The target is a response regulator from Pseudomonadota.

Target sequence: MQIGVDCNLAVGNWRIFVLDTDEIGRMAVQFMLHDEYETHEIASLQAAVAKAQDWPPDLIILGEALLDDGRLTVEMVSEQFPNARLMLVVGEARSALSQPVISKGFVFLHKPLRLEDVRAKVAAVLQN

Starting antibody Fv, with the heavy chain (HC) and light chain (LC) each numbered sequentially: VH: EVQLVQSGAEVKKPGSSVKVSCKASGGTFSYLAISWVRQAPGQGLEWMGGIYLLLDTVNYAQKFQGRVTITADESTSTAYMELSSLRSEDTAVYYCARQLGVDTYFASWGQGTLVTVSS VL: NFMLTQPHSVSESPGKTVTISCTRSSGSDRRMDVYWYQQRPGSAPTTVIYRNDPRASGVPDRFSGSIDSSSNSASLTISGLKTEDEADYYCQSYDGSFKSYVFGGGTKLTVL

Backbone model:
């Protein structure tokens, strides 16, 4: 077995939802992760919840575009997937804000996304 | 946080139907998942079915398929469970319970509704 | 659906430790997530442990949960047992194959 494949995957593939209304963004993240994880790109909360009924995810990677229209908050998304870990992809505007960390358990992916950084952070979140 | 208030106790004849209501307050009703769980006297908890309002889908325990109907009315923030063809063994306390998303636990419980089926 | 099996009753003296088991009848391709409820006579159940070990808000530290993957089972452990712990305890899990919830048969805990 190759080292990168066998070191942390003894239990089977981790299940990841990439949840974002931005099609280009969610496909990019899915491409970065699909070789190591069962990764599904999903465009809406409703579609994600429907799939989770018989295929529950281990990790949600939430794109900020889903939050931009103001109808959804990170807390509302998190409540639908209480058994999944959560990461938030943020652009320059949100990552540049000097805001106090409001919620523990969020891990941020800062745009522009880099393959090595995304893979490293996802592996770290899943190992915890 | 989310509170669930159920309709009052009922006494029913064998062969009839009962419809129990569960009014939710707090939270956003369209994002709730509401289940129905019954408990016969001296017995354990038994999941009957549930409605996932975000999806507008209902799932029933195999044992109750065909006898139970679960519905909701968003305008009144109320879920309903109707059990038909009642028998004496359907005498139980019927609970509604709210779950957090899928594959989870029941975080909020209604007070229970005693349904007595007797001839 | 799979079944969850619990002992019918357990008893122990105040100050001691008790463990209530919950065994799933068939192997699943997913990890076993189990939730525990306490029910006093005449009351609705209340959540004690969610997702195997994280305790519900307001639950004393002496309540803990665990998973034993090798035996397809979960346990609720109550240390420093108190008379107010006397209740019925239920485990519960989700069955994704049927989009349904399964309860264990319940365990009556008596504190002597």
């Amino acid at each position: 077995m190759q080292i990168g494949v066998d070191c942390n995957l003894a239990v089977g593939n981790w299940r990841i939802f990439v949840l974002d209304t931005d099609e280009i963004g969610r496909m990019a993240v899915q491409f970065m992760l699909h070789d190591e994880y069962e990764t599904h790109e999903i465009a809406s909360l409703q579609a994600a919840v429907a799939k989770a009924q018989d295929w529950p995810p281990d990790l949600i990677i939430l794109g900020e575009a889903l939050l931009d229209d103001g109808r959804l908050t990170v807390e509302m998304v998190s409540e639908q997937f209480p058994n999944a870990r959560l990461m938030l992809v943020v652009g320059e505007a949100r990552s540049a804000l000097s805001q106090p960390v409001i919620s523990k358990g969020f891990v941020f992916l800062h745009k522009p996304l880099r393959l090595e950084d995304v893979r490293a952070k996802v592996a770290a979140v899943l190992q915890n | 946080e989310v509170q669930l208030v159920q309709s009052g106790a009922e006494v029913k004849k064998p062969g009839s139907s009962v419809k129990v209501s569960c009014k939710a307050s707090g939270g956003t009703f369209s994002y709730l998942a509401i289940s129905w769980v019954r408990q016969a006297p001296g017995q354990g908890l038994e999941w009957m079915g549930g409605i996932y309002l975000l999806l507008d889908t209902v799932n029933y325990a195999q044992k109750f398929q065909g006898r139970v109907t679960i519905t909701a009315d968003e305008s009144t923030s109320t879920a309903y469970m109707e059990l038909s063809s009642l028998r004496s063994e359907d005498t139980a306390v019927y609970y509604c319970a709210r779950q957090l998303g899928v594959d989870t636990y029941f975080a909020s419980w209604g007070q229970g509704t005693l349904v007595t089926v007797s001839s | 659906n799979f079944m969850l099996t619990q002992p019918h009753s357990v008893s122990e003296s105040p100050g001691k430790t008790v463990t209530i088991s919950c065994t799933r009848s068939s192997g699943s391709d997913r990890r076993m997530d189990v939730y525990w409820y306490q029910q006093r006579p005449g009351s609705a159940p209340t959540t004690v442990i969610y997702r195997n070990d994280p305790r519900a808000s307001g639950v004393p530290d002496r309540f803990s949960g665990s998973i034993d993957s090798s035996s397809n089972s979960a346990s609720l452990t109550i240390s420093g047992l108190k008379t107010e712990d006397e209740a019925d305890y239920y485990c519960q899990s989700y069955d994704g194959s049927f989009k349904s919830y399964v309860f264990g048969g319940g365990t009556k805990l008596t504190v002597l």

The structures and effects below are all model predictions, and none has been tested at the bench.

In round 1, the predicted outcome of HC Y31I for engagement of the target is essentially no change. In CDR-H1, the tyrosine rests against target M76 while its backbone hydrogen bonds to target Q80, and isoleucine does both jobs too. A backbone bond needs no particular side chain, and the flexible methionine seems content with either hydrophobic partner. The starting design remains the current lead.

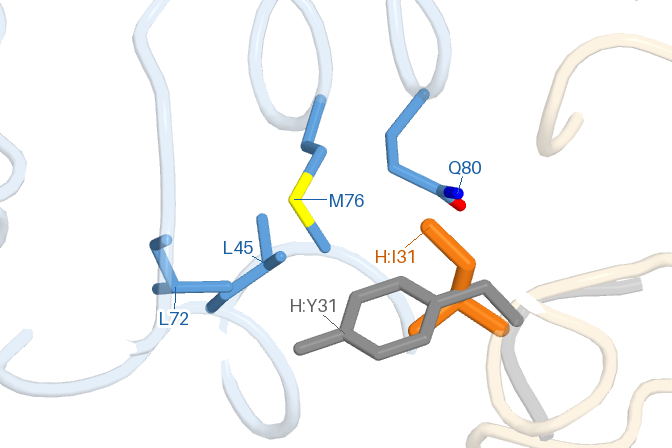
HC Y31I with target L45, L72, M76 and Q80, showing the old side chain in gray, the new one in orange and the target's residues in blue. Here and below, any dashes link polar atoms that lie close in one sampled model; the text follows the consensus of the predictions, so the two can differ.

Round 2 pairs HC L100I with HC G101R. By the model's reckoning, this variant is a far weaker binder than the current lead. In the lead's CDR-H3, L100 lies against target P82 and G101 just grazes target E79 and Q80. The variant cannot be placed reliably, so there are no new contacts to read. Branching near the backbone at 100 or a long charged side chain at 101 could each upset the loop, and this round cannot separate them.

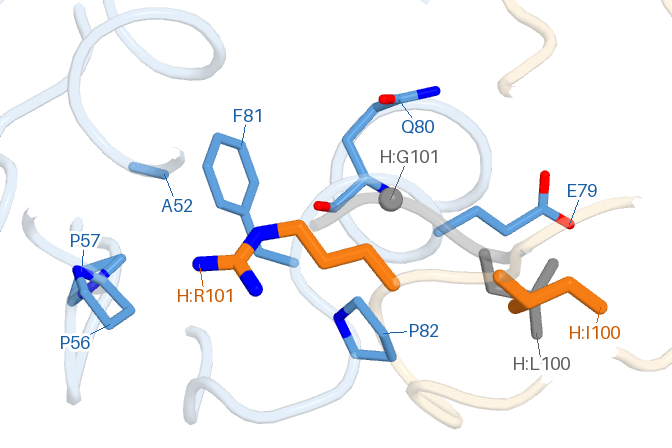
HC L100I and G101R, overlaid on the earlier design's pose, with target A52, P56, P57, E79, Q80, F81 and P82.

Round 3 sets HC T104V against the current lead, and in predicted binding the advantage goes to the lead by a wide margin. This CDR-H3 threonine contacts target P82, whereas the valine variant has no dependable binding mode. The two residues are nearly the same shape, with a methyl replacing a hydroxyl, which suggests that a fully nonpolar branched side chain suits this spot poorly.

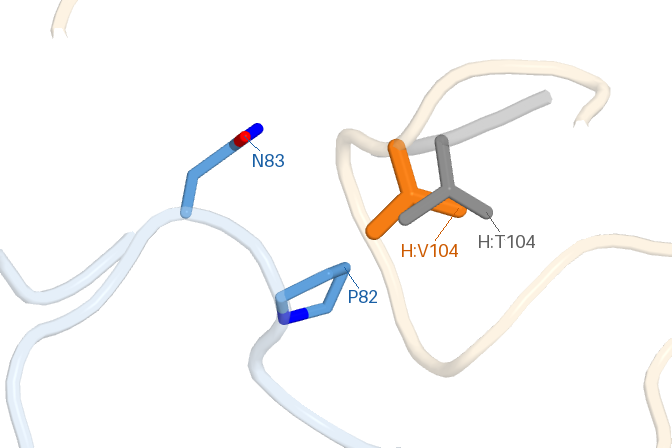
HC T104V beside target P82 and N83.

Engineered into the current lead in round 4, LC R30H and LC R31Y are predicted to loosen binding greatly. Both sit in CDR-L1, where R30 has no lasting contact with the target but R31 forms a salt bridge with target D58. The model finds no convincing arrangement for the variant. Losing the charge pair is the natural suspect, since tyrosine cannot replace it, but neither substitution is tested alone.

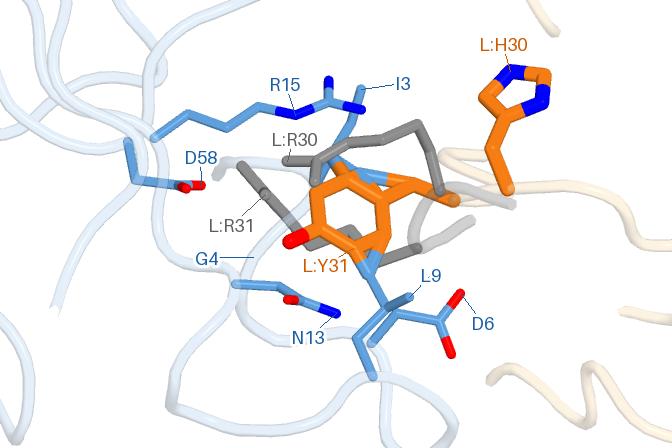
LC R30H and R31Y with target I3, G4, D6, L9, N13, R15 and D58.

If LC G96R is introduced, as it is in round 5, binding is expected to improve. The CDR-L3 glycine only brushes target Q53 and D54. Arginine reaches far enough to hydrogen bond to the backbone of target Q53 and lie along target D54 and P56, and a long, positive side chain plausibly suits that acidic neighborhood.

The pose shifts as well, at the cost of the HC D103 backbone bond to target N83 and the contacts of LC Y94 and LC K99 with target Q53. The trade is apparently worthwhile, and this variant becomes the current lead.

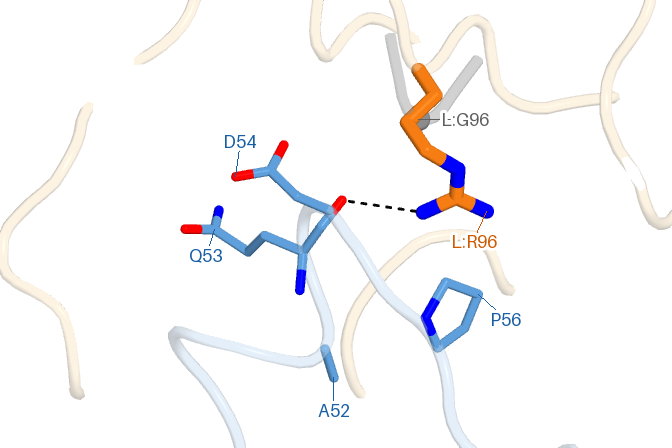
LC G96R with target A52, Q53, D54 and P56.

In round 6, the computed outcome of LC R55K for target engagement is no real change. Neither arginine nor lysine makes a persistent target contact from this CDR-L2 position, and the positive charge is conserved, so the interface has little to notice. The substitution is not carried forward.

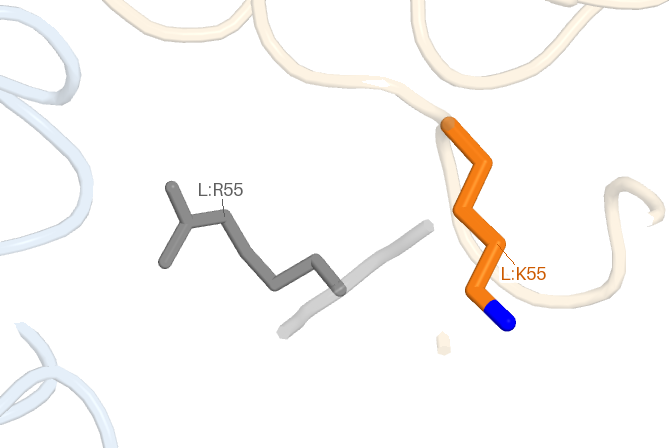
LC R55K, with the old binder overlaid on the new pose and no target residue near enough to draw.

Round 7 combines LC D33Y and LC P54E. The model reckons this variant a stronger binder than the current lead. In CDR-L1, D33 hydrogen bonds to target Q2, while the tyrosine instead offers its broad ring to target N83. Position 54, in CDR-L2, holds no regular contact as either proline or glutamate.

The pose moves again. HC V102 gains a backbone-to-backbone bond with target Q80, and LC R31 bonds to the backbone of target N13, while LC R96 loses its bond to target Q53. LC R31 also replaces LC R30 as the positive charge uncomfortably near target R15. The tyrosine looks like the more direct contributor, but an indirect effect of the glutamate cannot be excluded. Both go into the current lead.

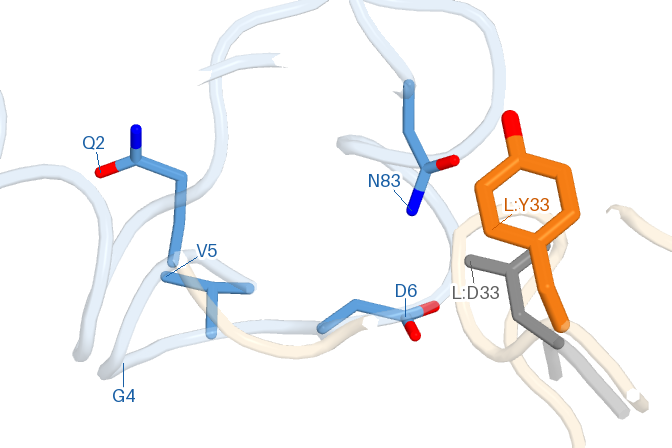
LC D33Y with target Q2, G4, V5, D6 and N83.

Round 8 is HC V102F versus the current lead, and the predicted binding advantage lies with the lead. From CDR-H3, valine nestles against V49, A52 and Q53 on a target helix while its backbone bonds to that of target Q80. Phenylalanine keeps only the Q53 contact. The ring is probably too large for the space valine fills, and the hydrogen bonds regained by HC D103 and LC R96 do not compensate.

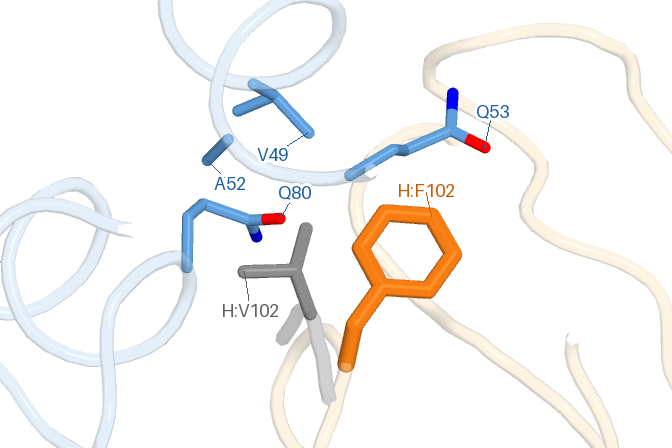
HC V102F with target V49, A52, Q53 and Q80.

Built into the current lead in round 9, HC G101Y sharply loosens modelled binding. In this lead, the glycine forms a backbone-to-backbone hydrogen bond with target E79. With tyrosine there, the model cannot settle on a complex. Such a bond brings two main chains close together, so the likely problem is a lack of room for a side chain, or a loop shape that only glycine adopts comfortably.

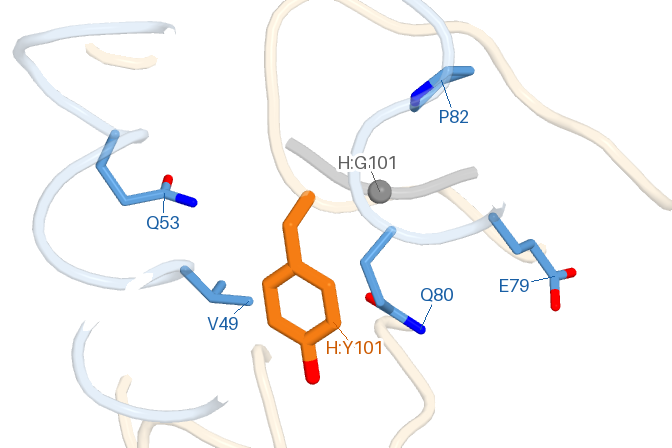
HC G101Y with target V49, Q53, E79, Q80 and P82.

If HC Y31F and LC Y33D go in together, as in round 10, binding is predicted to weaken greatly. The phenylalanine retains the tyrosine's contacts with target L72, M76 and Q80 and adds target L45. The aspartate, a return to the starting residue, hardly reaches target N83. Elsewhere, HC L100 and HC G101 lose their hold on target E79 and LC R31 loses its bond to target N13, although LC R96 regains its bond to target Q53.

Since the contacts at HC 31 survive, suspicion falls on removing the LC tyrosine. That fits round 7, though it remains an inference from paired substitutions.

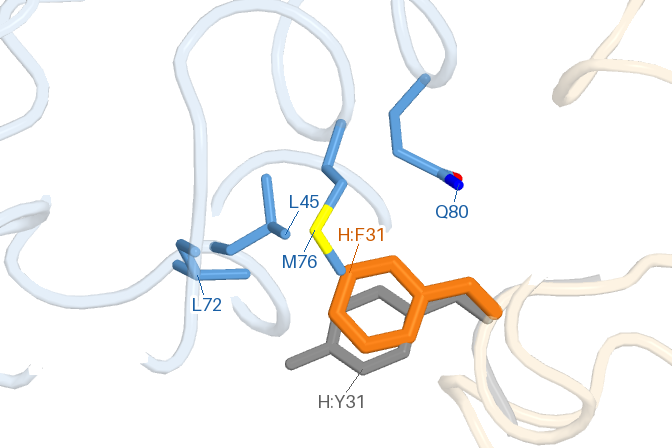
HC Y31F with target L45, L72, M76 and Q80.

In round 11, the predicted outcome of HC Y52F plus LC K99N for engagement of the target is a loss. HC Y52, in CDR-H2, leans on target V49 and hydrogen bonds to target Q80. Phenylalanine lacks the hydroxyl and merely skims target Q53. LC K99, in CDR-L3, has a salt bridge with target D54 in the lead, while the shorter, neutral asparagine finds no stable partner.

The backbone bonds from HC G101 and HC V102 to the target also disappear. Each substitution removes a polar interaction, so either or both could be responsible.

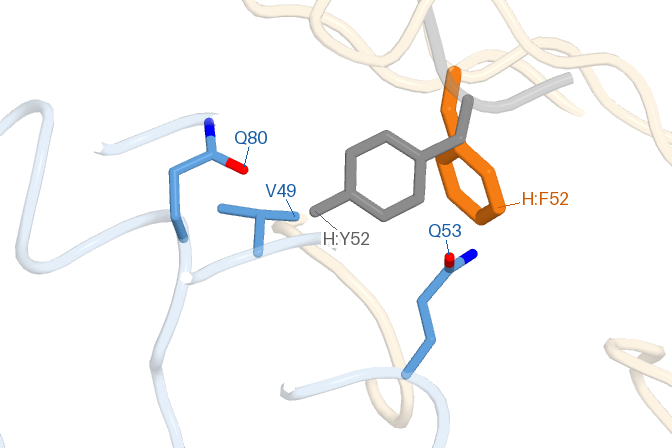
HC Y52F with target V49, Q53 and Q80.

Round 12 tries HC T104V again, now alongside the three retained LC substitutions. By the model's estimate, the variant is a much weaker binder than the current lead. This time there is a pose to inspect, and valine touches target P82 just as threonine does. However, the binder shifts, losing the contacts of HC L55 with target Q46, HC V102 with target Q80 and LC R31 with target N13. The local contact does not explain the penalty, which may come from how the loop seats the rest of the antibody.

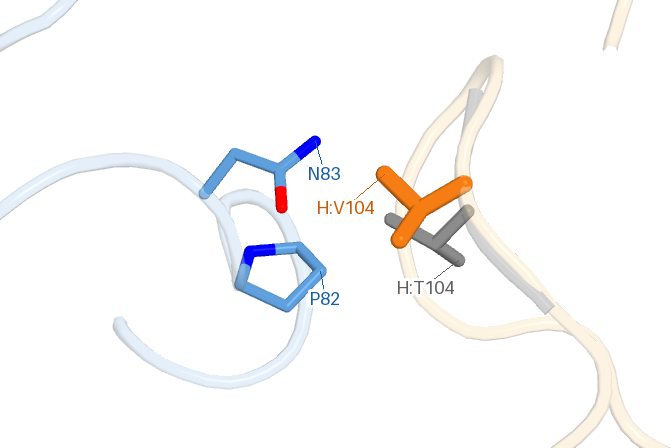
HC T104V with target P82 and N83.

Round 13 compares HC G101L with the current lead, and computed binding heavily favors the lead. Glycine supplies the main-chain bond to target E79, and the leucine variant yields no trustworthy placement. Leucine, tyrosine and arginine (the last in a pair) have now all fared badly here. Their chemistry differs so much that bulk or lost backbone freedom is the simplest shared explanation.

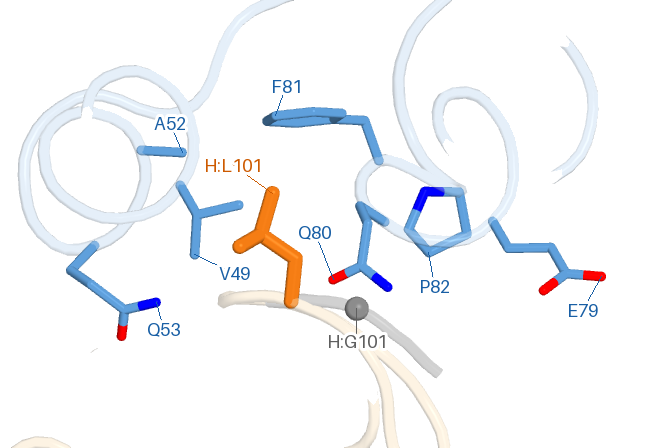
HC G101L with target V49, A52, Q53, E79, Q80, F81 and P82.

Engineered into the current lead in round 14, HC T28M leaves predicted binding about where it is. The CDR-H1 threonine scarcely meets target M76, and the longer methionine makes proper contact with it. Meanwhile, HC L54 loses its backbone bond to target Q46. The two effects may cancel, or the added contact may simply be worth little. The lead keeps its threonine.

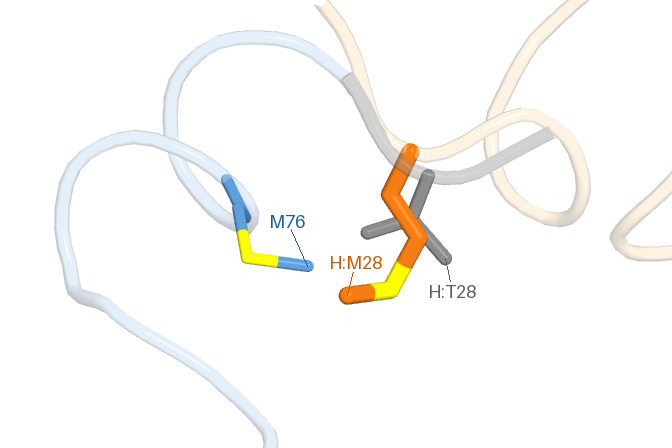
HC T28M beside target M76.

If HC T104G is introduced, as in round 15, the model expects binding to improve. Threonine sits against target P82, whereas glycine only lightly touches target P82 and N83. Next door, HC D103 gains a backbone bond to target N83, while HC V102 loses its bond to target Q80 and LC R51 loses its bonds to target P82 and N83.

The contacts alone do not account for the gain. Taken with the valine results, it suggests that removing a branched side chain lets CDR-H3 settle with less strain. This variant becomes the current lead.

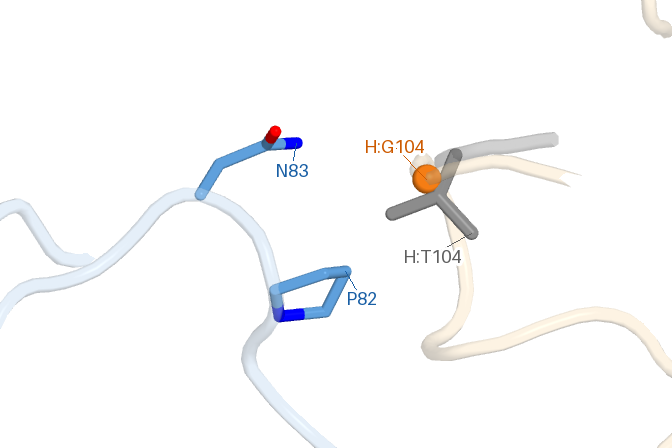
HC T104G with target P82 and N83.

In round 16, the modelled outcome of HC L55Y for target engagement is a large loss. The CDR-H2 leucine fits against V49, A50 and Q53 on the target helix. Tyrosine keeps the latter two but gives up V49, and neighboring HC L54 loses both its packing and its backbone bond with target Q46. A long, rigid ring probably keeps this loop from lying snugly on the helix, and new contacts from LC R30 to target N13 and R15 do not rescue it.

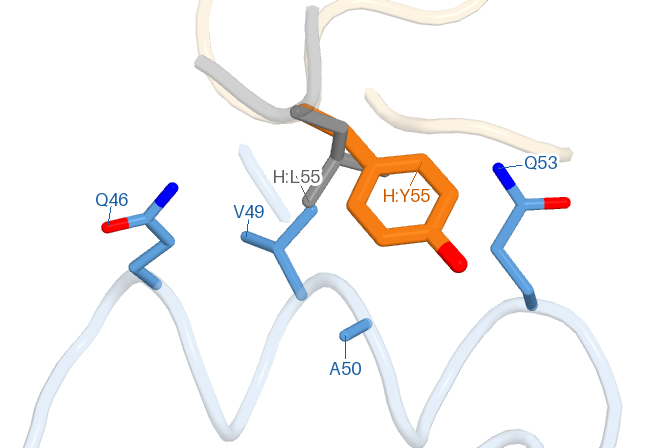
HC L55Y with target Q46, V49, A50 and Q53.

Round 17 combines HC L55F with LC R51N. By the model's reckoning, the variant binds far more weakly than the current lead. In the lead, HC L55 covers the target helix, and LC R51, in CDR-L2, lies against target N83 and R85 despite sharing the latter's charge. Asparagine would remove that repulsion but also shorten the reach. The variant's position is too uncertain to interpret. Another aromatic ring at HC 55 echoes round 16, but the LC substitution may contribute too.

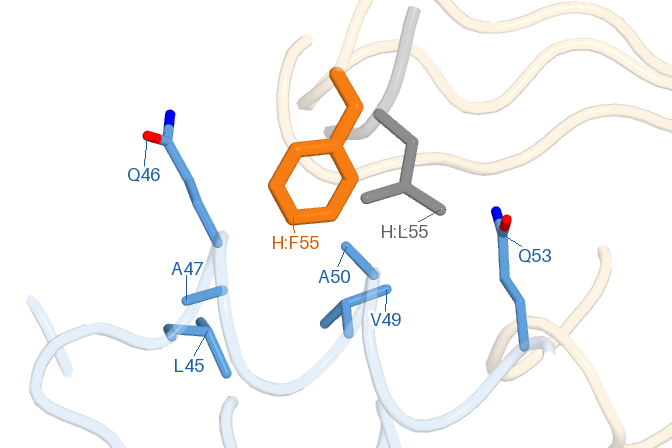
HC L55F with target L45, Q46, A47, V49, A50 and Q53.

The best design overall is the lead from round 15, carrying HC T104G with LC D33Y, P54E and G96R. It ranks far above the starting design in predicted binding, and its interface is modelled with confidence.

Final sequence: VH: EVQLVQSGAEVKKPGSSVKVSCKASGGTFSYLAISWVRQAPGQGLEWMGGIYLLLDTVNYAQKFQGRVTITADESTSTAYMELSSLRSEDTAVYYCARQLGVDGYFASWGQGTLVTVSS VL: NFMLTQPHSVSESPGKTVTISCTRSSGSDRRMYVYWYQQRPGSAPTTVIYRNDERASGVPDRFSGSIDSSSNSASLTISGLKTEDEADYYCQSYDRSFKSYVFGGGTKLTVL

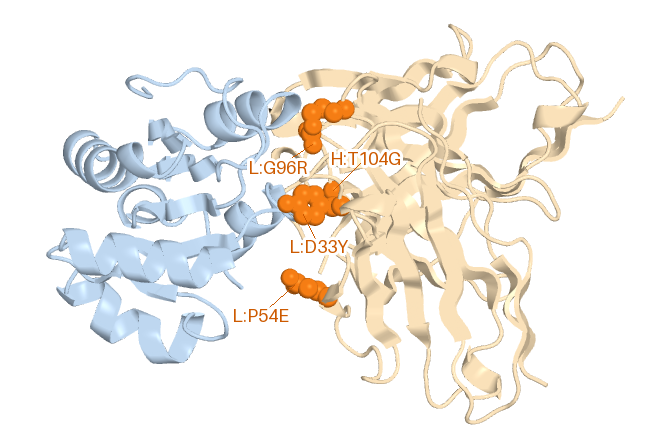
The whole final complex, with the target in pale blue, the binder in pale orange and the side chains that differ from the start as orange spheres.

Against this target's helices, the predictions favor hydrophobic side chains of the appropriate size. HC L54, L55 and V102 cover the stretch from target L45 to Q53, and aliphatic residues do better than the aromatics tried at HC 55 and 102. HC Y52 adds a ring against target V49 and a hydrogen bond to target Q80. HC 31, beside target M76, is more forgiving and accepts tyrosine or isoleucine.

Around target E79 to N83, they favor a CDR-H3 that can approach closely, with glycine at HC 101 and 104. In that arrangement, HC R98 forms a salt bridge with target E79, HC L100 and Y105 rest on target P82, and HC D103 hydrogen bonds to target N83. From the light chain, they favor tyrosines at LC 33 and 35 around target N83, plus long basic residues near the target's aspartates: LC R31 at D58, and LC R96 and K99 at D54.

The predictions argue against bulky residues at HC 101, valine at HC 104, and aromatic rings at HC 55 or 102. With less certainty, because those substitutions come in pairs, they also argue against removing the HC Y52 hydroxyl, the LC Y33 ring, or the charges at LC 31 and 99.